Reshaping a minibinder against a bacterial pyridoxamine 5'-phosphate oxidase-like protein

The surface that the binder covers is a set of neighbouring beta strands, bordered by loops and helical segments, with a mixture of polar, charged and nonpolar side chains. It belongs to the target, a bacterial pyridoxamine 5'-phosphate oxidase N-terminal domain-containing protein.

The target's sequence is: MGILTDDMKRVIAEQKIGYVATVCADGTPNLSPKATMLVLDDDHIMFADIRSPNTAENLACMPVLEMNFIDLFSRKGYRFKGTAQYAAQGTPAYGNLLPHFEPWGELCSTFRGIITVAVERALPVTSPAYDRGATEEGLRPEWQAYYLGLAETSGHSQR

The 87-residue minibinder starts as: GARYEKDVNEKLRLIIEPLDNGFFQATVIDRKTGEIKLETKIAIDPKKSLEENLKRAVKLMNQFMKIFGLIPKDAEDIKLSQFKVRN

Predicted structure:
């Protein structure tokens, strides 16, 4: 039994975008969204390096990170702390990992490398509404309607 | 601090050594050529003992070696007790 629960894996897969925090050489934070998230197994998450020079540079120096995934409609998610390892394009390790990314198709030709995260801590991030008895069943449709309403009133509707 | 070494097999050596910045340097090298096959830093938890921190580092490196295809997925995990210590 690993650290990633079924709900954690579901959230990672459904949200597609995770936010990755790394540490710069000067000790300040770097935060970057990544879209090629996948779960390798119960303890490991992977994502591709496409155009992430700051993330890649930071991890080469200090291979620690935290990743955040939020389900926008249920208002819950998870944050994952871990140790990263970089497999550069053209190495045997990269070749072993690349097949996992076949669903991304031709986007794979843009990969500079693959980052594997050994997850060491997983914590929930939830709306305070859950403390007062809210349920996912109640929150999801409300927030879906809210975001659909925003899209209807966005800059596209004001052309 | 002390340097911890284990010959993983006839081809590879794992080295774990504390850095002055609160991390271990963990490196897997080819024993014949010295080529670095895998390298990372592992944060040291100051609230835990050196032994606890080293066990965590060894666990992580067993996993990474397998994931990177450096050792078979079904290889027996190496244990901290098998490491040689160099001062």

Every structure and binding effect described here is computed, and none is measured in a laboratory. Each round mutates the parent, meaning the best design so far, and is judged against it.

Round 1 makes L38K in the binder's fourth strand. The starting design has no reliable placement on the target, so what the leucine touches is unknown. What happens to predicted binding? It likely goes down. The variant cannot be placed reliably either, so contacts offer no explanation.

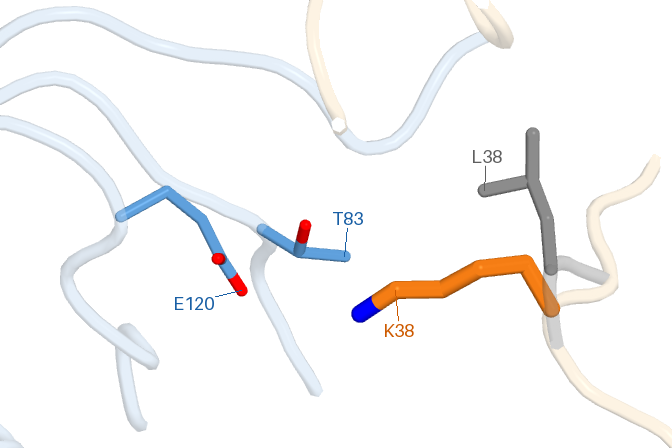
Binder mutation L38K, with the parent laid onto the variant's pose, shows the old side chain in gray, the new one in orange and target T83 and E120 in blue. In every panel, a dashed line is a polar contact in that particular model; the text goes by what most predictions agree on, which may be fewer bonds.

Round 2 tries F64R in the binder's helix, where the phenylalanine has no established partners. Does this make a better or a worse binder? A worse one, by prediction. The pose stays uncertain, though trading an aromatic ring for a charge may remove useful nonpolar surface.

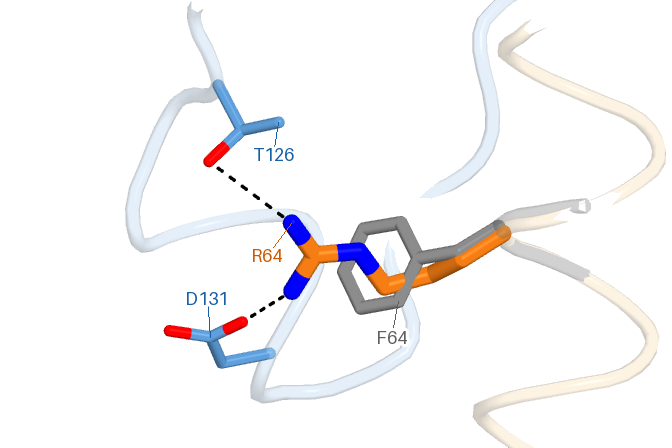
F64R is shown with target T126 and D131, the parent laid onto the variant's pose.

Round 3 puts K41I in the binder's fourth strand, replacing a lysine whose contacts are undetermined. Is predicted binding diminished? No, it is about the same, and the parent stays. With neither design convincingly docked, the tie says little about this position.

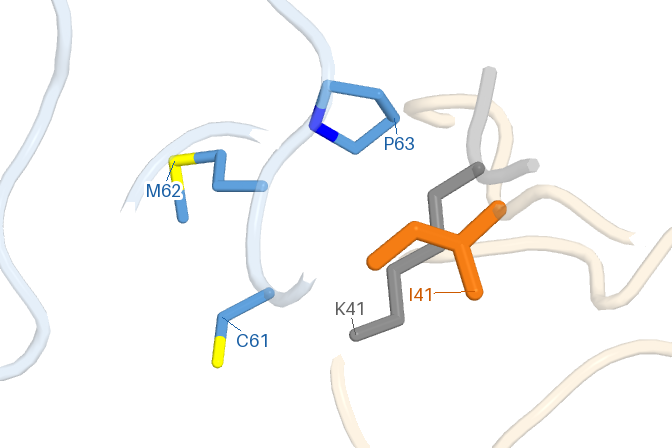
K41I is shown with target C61, M62 and P63.

Round 4 makes Q63F, swapping a helix glutamine of unknown contacts for an aromatic residue. What is the binding outcome? A predicted reduction. No trustworthy pose emerges to show why.

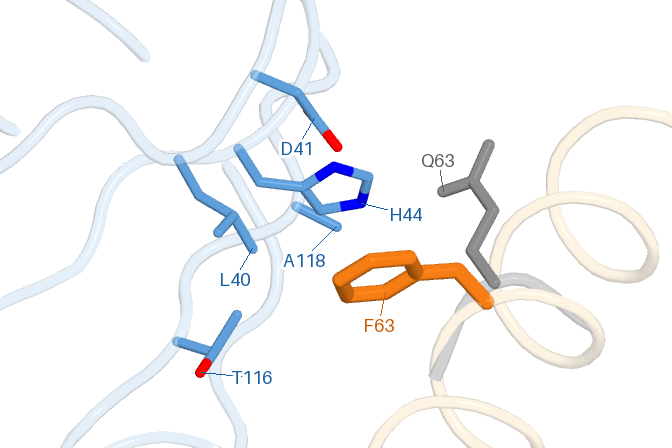
Q63F is shown with target L40, D41, H44, T116 and A118.

Round 5 introduces A43P in the binder's fourth strand, where the alanine's partners are likewise unknown. Does the variant gain or lose affinity? It is predicted to lose affinity. Its placement remains unclear, but proline lacks a backbone amide hydrogen and may disturb the strand.

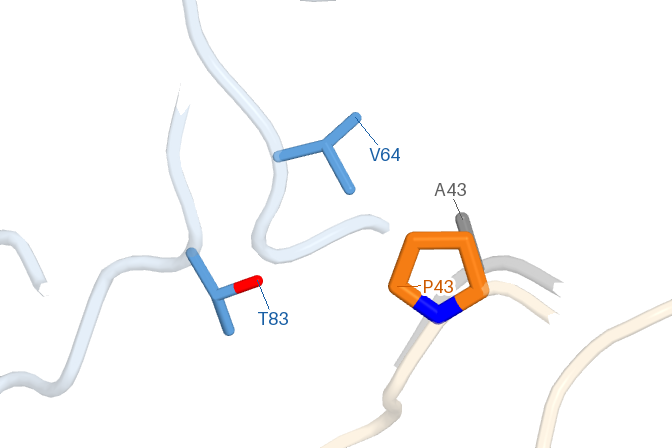
A43P is shown with target V64 and T83.

Round 6 combines A43S in that strand with R56E in the helix, again without known contacts for either old residue. Does the pair leave affinity intact? No, predicted affinity drops. The pose is still unresolved, and the added hydroxyl cannot be judged apart from the charge reversal.

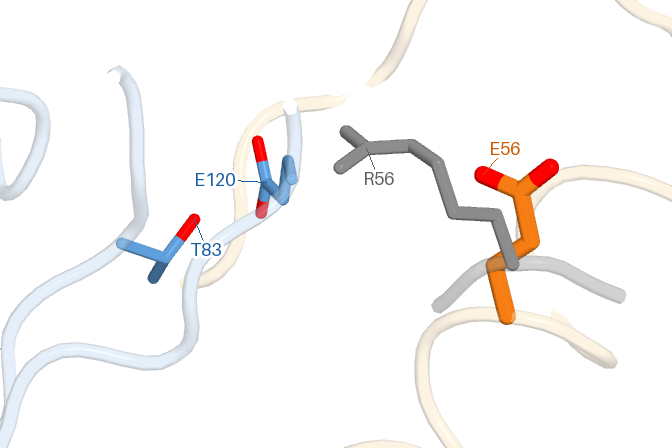
R56E is shown with target T83 and E120.

Round 7 makes F68L in the binder's helix, replacing a ring with no dependable contacts. What happens to predicted binding? It likely goes up, and this variant becomes the parent. The binder now has a well-defined pose, in which L68 rests against target Q85, A93 and L97 and makes a backbone hydrogen bond to target N96. The smaller, still nonpolar leucine may fit better where the target's strand meets its helix.

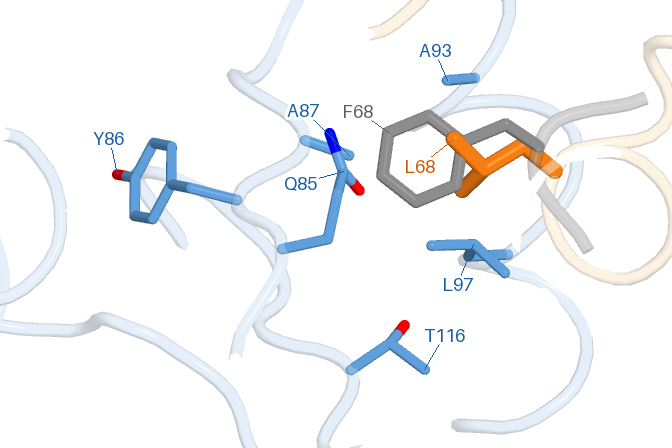
F68L is shown with target Q85, Y86, A87, A93, L97 and T116.

Round 8 tries F64Y, adding a hydroxyl to a binder ring that lies across target T83, Q85, T116 and A118. Is this a better or a worse binder? A far worse one, by prediction. The reliable pose disappears. The patch may lack room or a partner for a buried polar group, which would also fit the earlier loss with arginine.

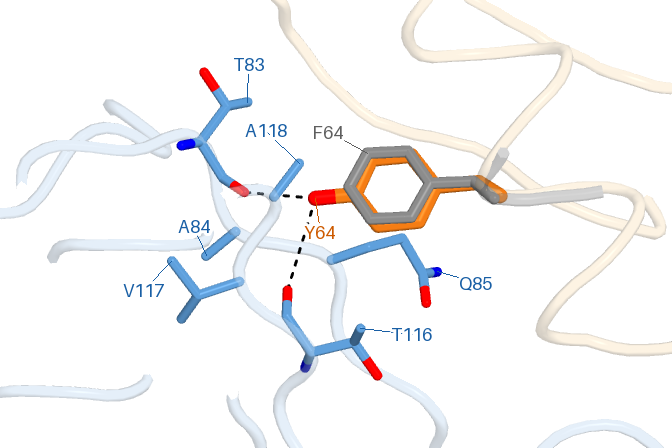
F64Y is shown with target T83, A84, Q85, T116, V117 and A118.

Round 9 makes Q63H, at a binder glutamine that both leans on target H44 and hydrogen bonds to it. Is predicted binding diminished? Yes, greatly, and the binder can no longer be placed with confidence. Since phenylalanine also loses here, a rigid ring may be unable to match the reach and bonding geometry of glutamine's amide.

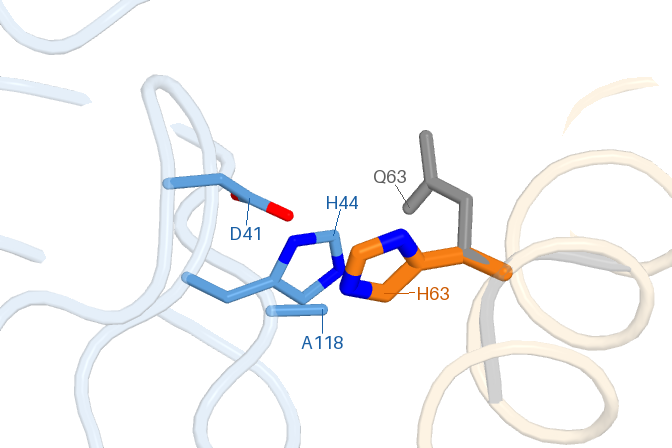
Q63H is shown with target D41, H44 and A118, the variant laid onto the parent's pose.

Round 10 tests K41V. The binder's lysine hydrogen bonds to the backbone of target C61 and lies against target P63. What is the binding outcome? A large predicted reduction, with no dependable pose left. Valine is short and its side chain cannot donate that bond, which probably explains the loss. Isoleucine cannot either, but its tie in round 3 comes from a parent with no settled interface to lose.

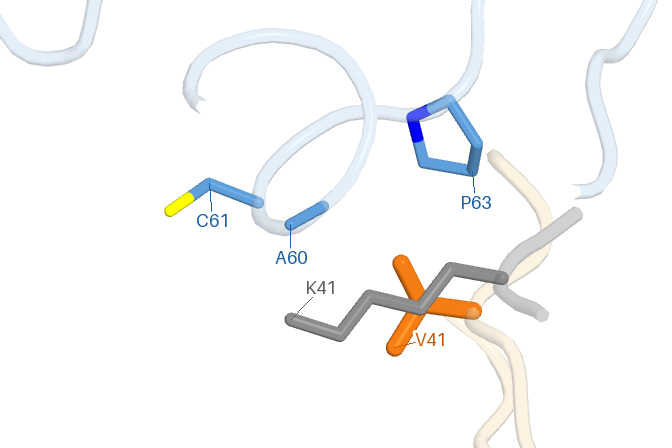
K41V is shown with target A60, C61 and P63.

Round 11 pairs R56K with S81E. Binder R56 forms a salt bridge with target E120, while binder S81 sits in a loop without lasting target contact. Does the variant gain or lose affinity? It gains predicted affinity, and both mutations are carried forward. K56 keeps the salt bridge and E81 finds no steady partner, so the contacts do not explain the gain, and neither mutation can take sole credit.

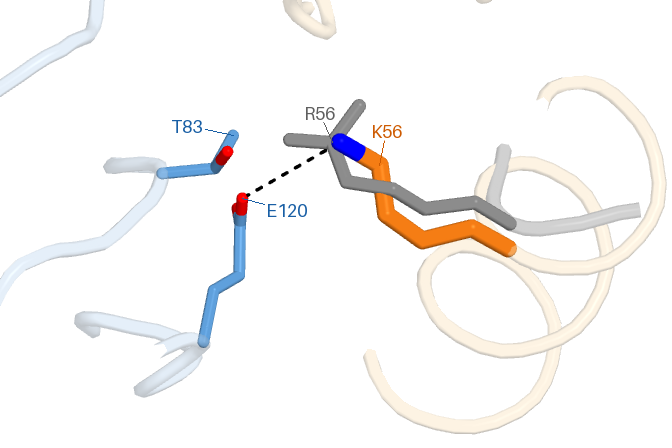
R56K is shown with target T83 and E120.

Round 12 makes L60I, at a binder helix leucine that only grazes target T83, A118 and E120. Does it leave affinity unchanged? No, predicted affinity increases, and the variant becomes the parent. I60 settles against target A118 and E120. Isoleucine branches closer to the backbone, which may put its bulk where this surface can meet it.

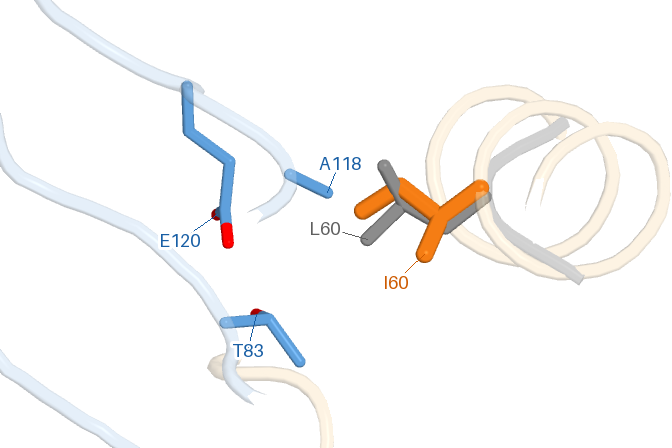
L60I is shown with target T83, A118 and E120.

Round 13 applies L68F to the binder leucine that contacts target Q85, A93 and L97 and has a backbone hydrogen bond to target N96. Is the result a better or a worse binder? It is predicted to be worse, so leucine stays. The ring keeps the packing partners and also reaches target Y86 and A87, but the hydrogen bond is lost. As round 7 suggests, fit here seems to matter more than the breadth of contact.

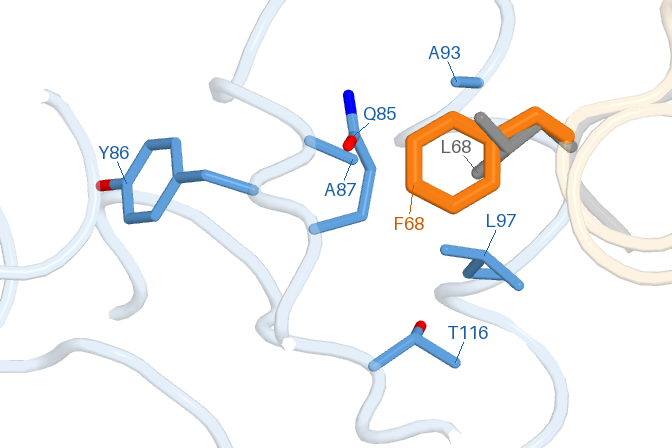
L68F is shown with target Q85, Y86, A87, A93, L97 and T116.

Round 14 makes I67A, at a binder helix residue nestled against target L40, H44 and T116. Is predicted binding diminished? Yes, it is. Alanine reaches only target H44. Nearby, binder I60 loses target A118 and binder Q63 loses its hydrogen bond to target H44, although Q63 now touches target D43 and binder F64 touches target H44. Removing nonpolar bulk probably leaves a gap and lets the helix shift.

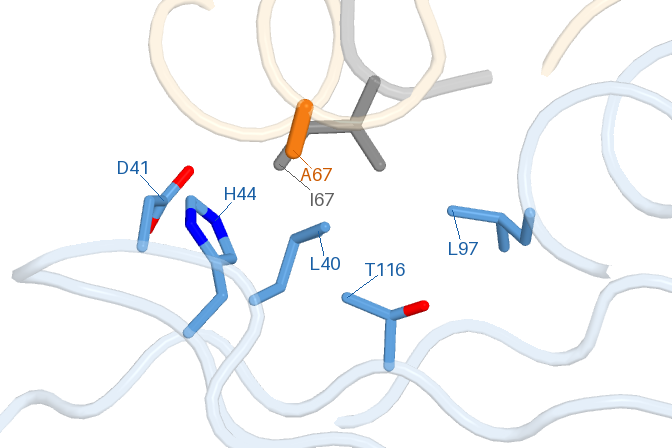
I67A is shown with target L40, D41, H44, L97 and T116.

Round 15 tries E10D, in a binder loop with no persistent target contact. What is the binding outcome? No meaningful shift is predicted, and the parent is kept. Aspartate also lacks a steady partner and preserves the charge, so the interface presumably sees little difference.

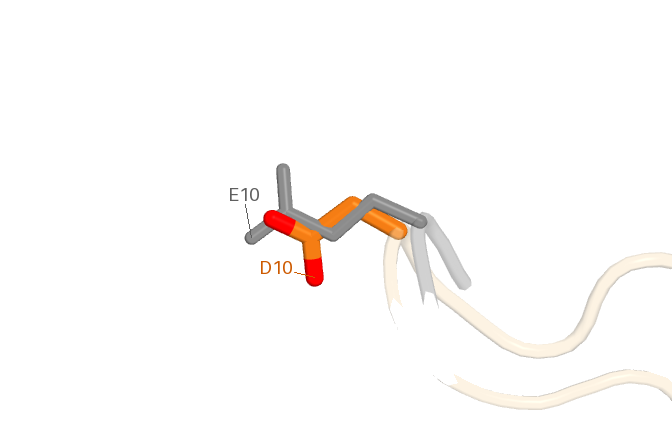
E10D is shown, with no target residue near enough to draw.

Round 16 makes K37L, at a lysine in the binder's fourth strand that has no persistent target contact. Does the variant gain or lose affinity? It is predicted to gain, and it becomes the parent. Leucine makes no steady target contact either, so the interface does not explain the result. An effect on the binder's own fold is one possibility.

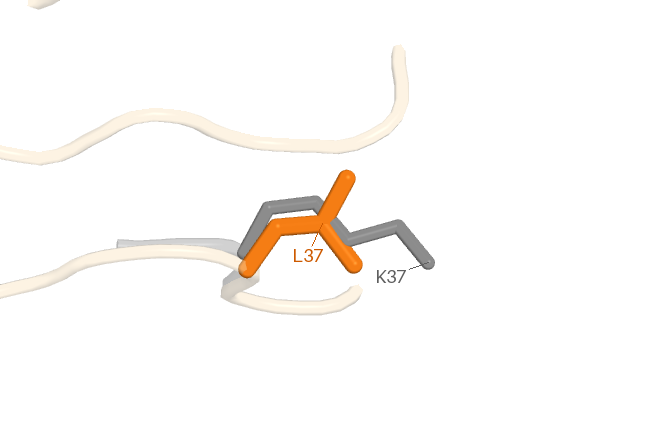
K37L is shown, with no target residue near enough to draw.

Round 17 tests I42T, at a binder strand residue that just brushes target T83. Does it leave affinity intact? Yes, predicted affinity is about the same, and the mutation is not adopted. Threonine brushes the same residue, and binder F64 picks up contact with target A84. So marginal a position apparently tolerates either side chain.

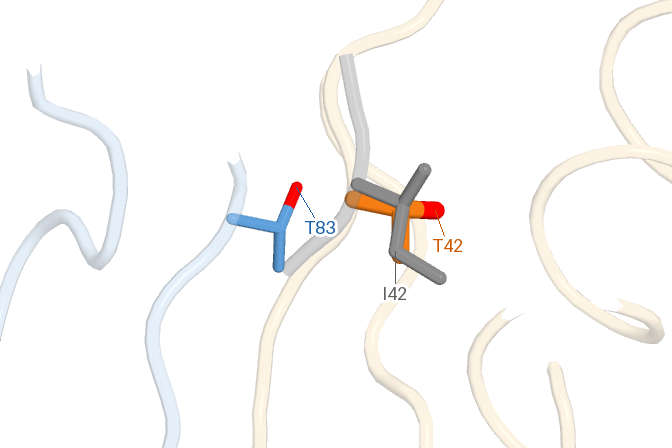
I42T is shown with target T83.

The best design overall comes from round 16 and carries K37L, R56K, L60I, F68L and S81E. It is predicted to bind far better than the start, with a confidently modelled interface.

Its sequence is: GARYEKDVNEKLRLIIEPLDNGFFQATVIDRKTGEILLETKIAIDPKKSLEENLKKAVKIMNQFMKILGLIPKDAEDIKLEQFKVRN

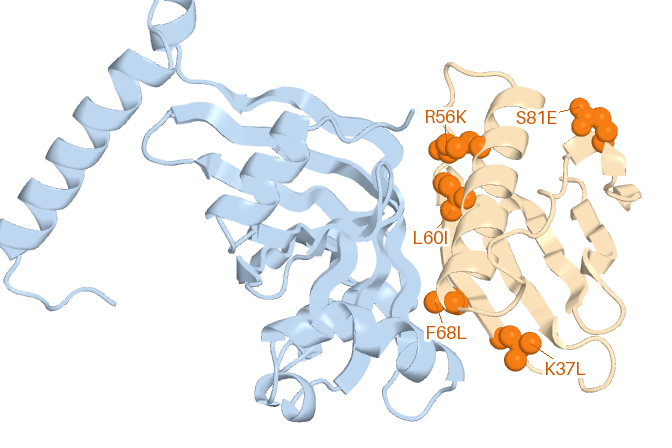
The final complex shows the target in pale blue and the binder in pale orange, with side chains that differ from the start as orange spheres.

What does this target want from a binder? The predictions favor a helix that lays closely fitting nonpolar side chains across its strands. Binder I60 meets target A118 and E120, and binder F64 covers target T83, Q85, T116 and A118. Binder I67 supplies bulk against target L40, H44 and T116, while binder L68 fits beside target Q85, A93 and L97.

Polar contacts frame that core in the model: binder Q63 hydrogen bonds to target H44, the positive binder K56 pairs with target E120, and the long binder K41 reaches the backbone of target C61. The binder's strands add further contacts, with F23 on target M62 and V64, L38 on target Q85, and T40 touching target T83 and bonding to the backbone of target A84. Binder F23 and T40 are untested by mutation.

On the binder, the predictions argue against a hydroxyl or positive charge at position 64, a ring at 63 or 68, alanine at 67 and valine at 41. With less structural support, they also disfavor lysine at 38 and proline at 43. They favor keeping the polar anchors and refining the shape of the nonpolar side chains between them.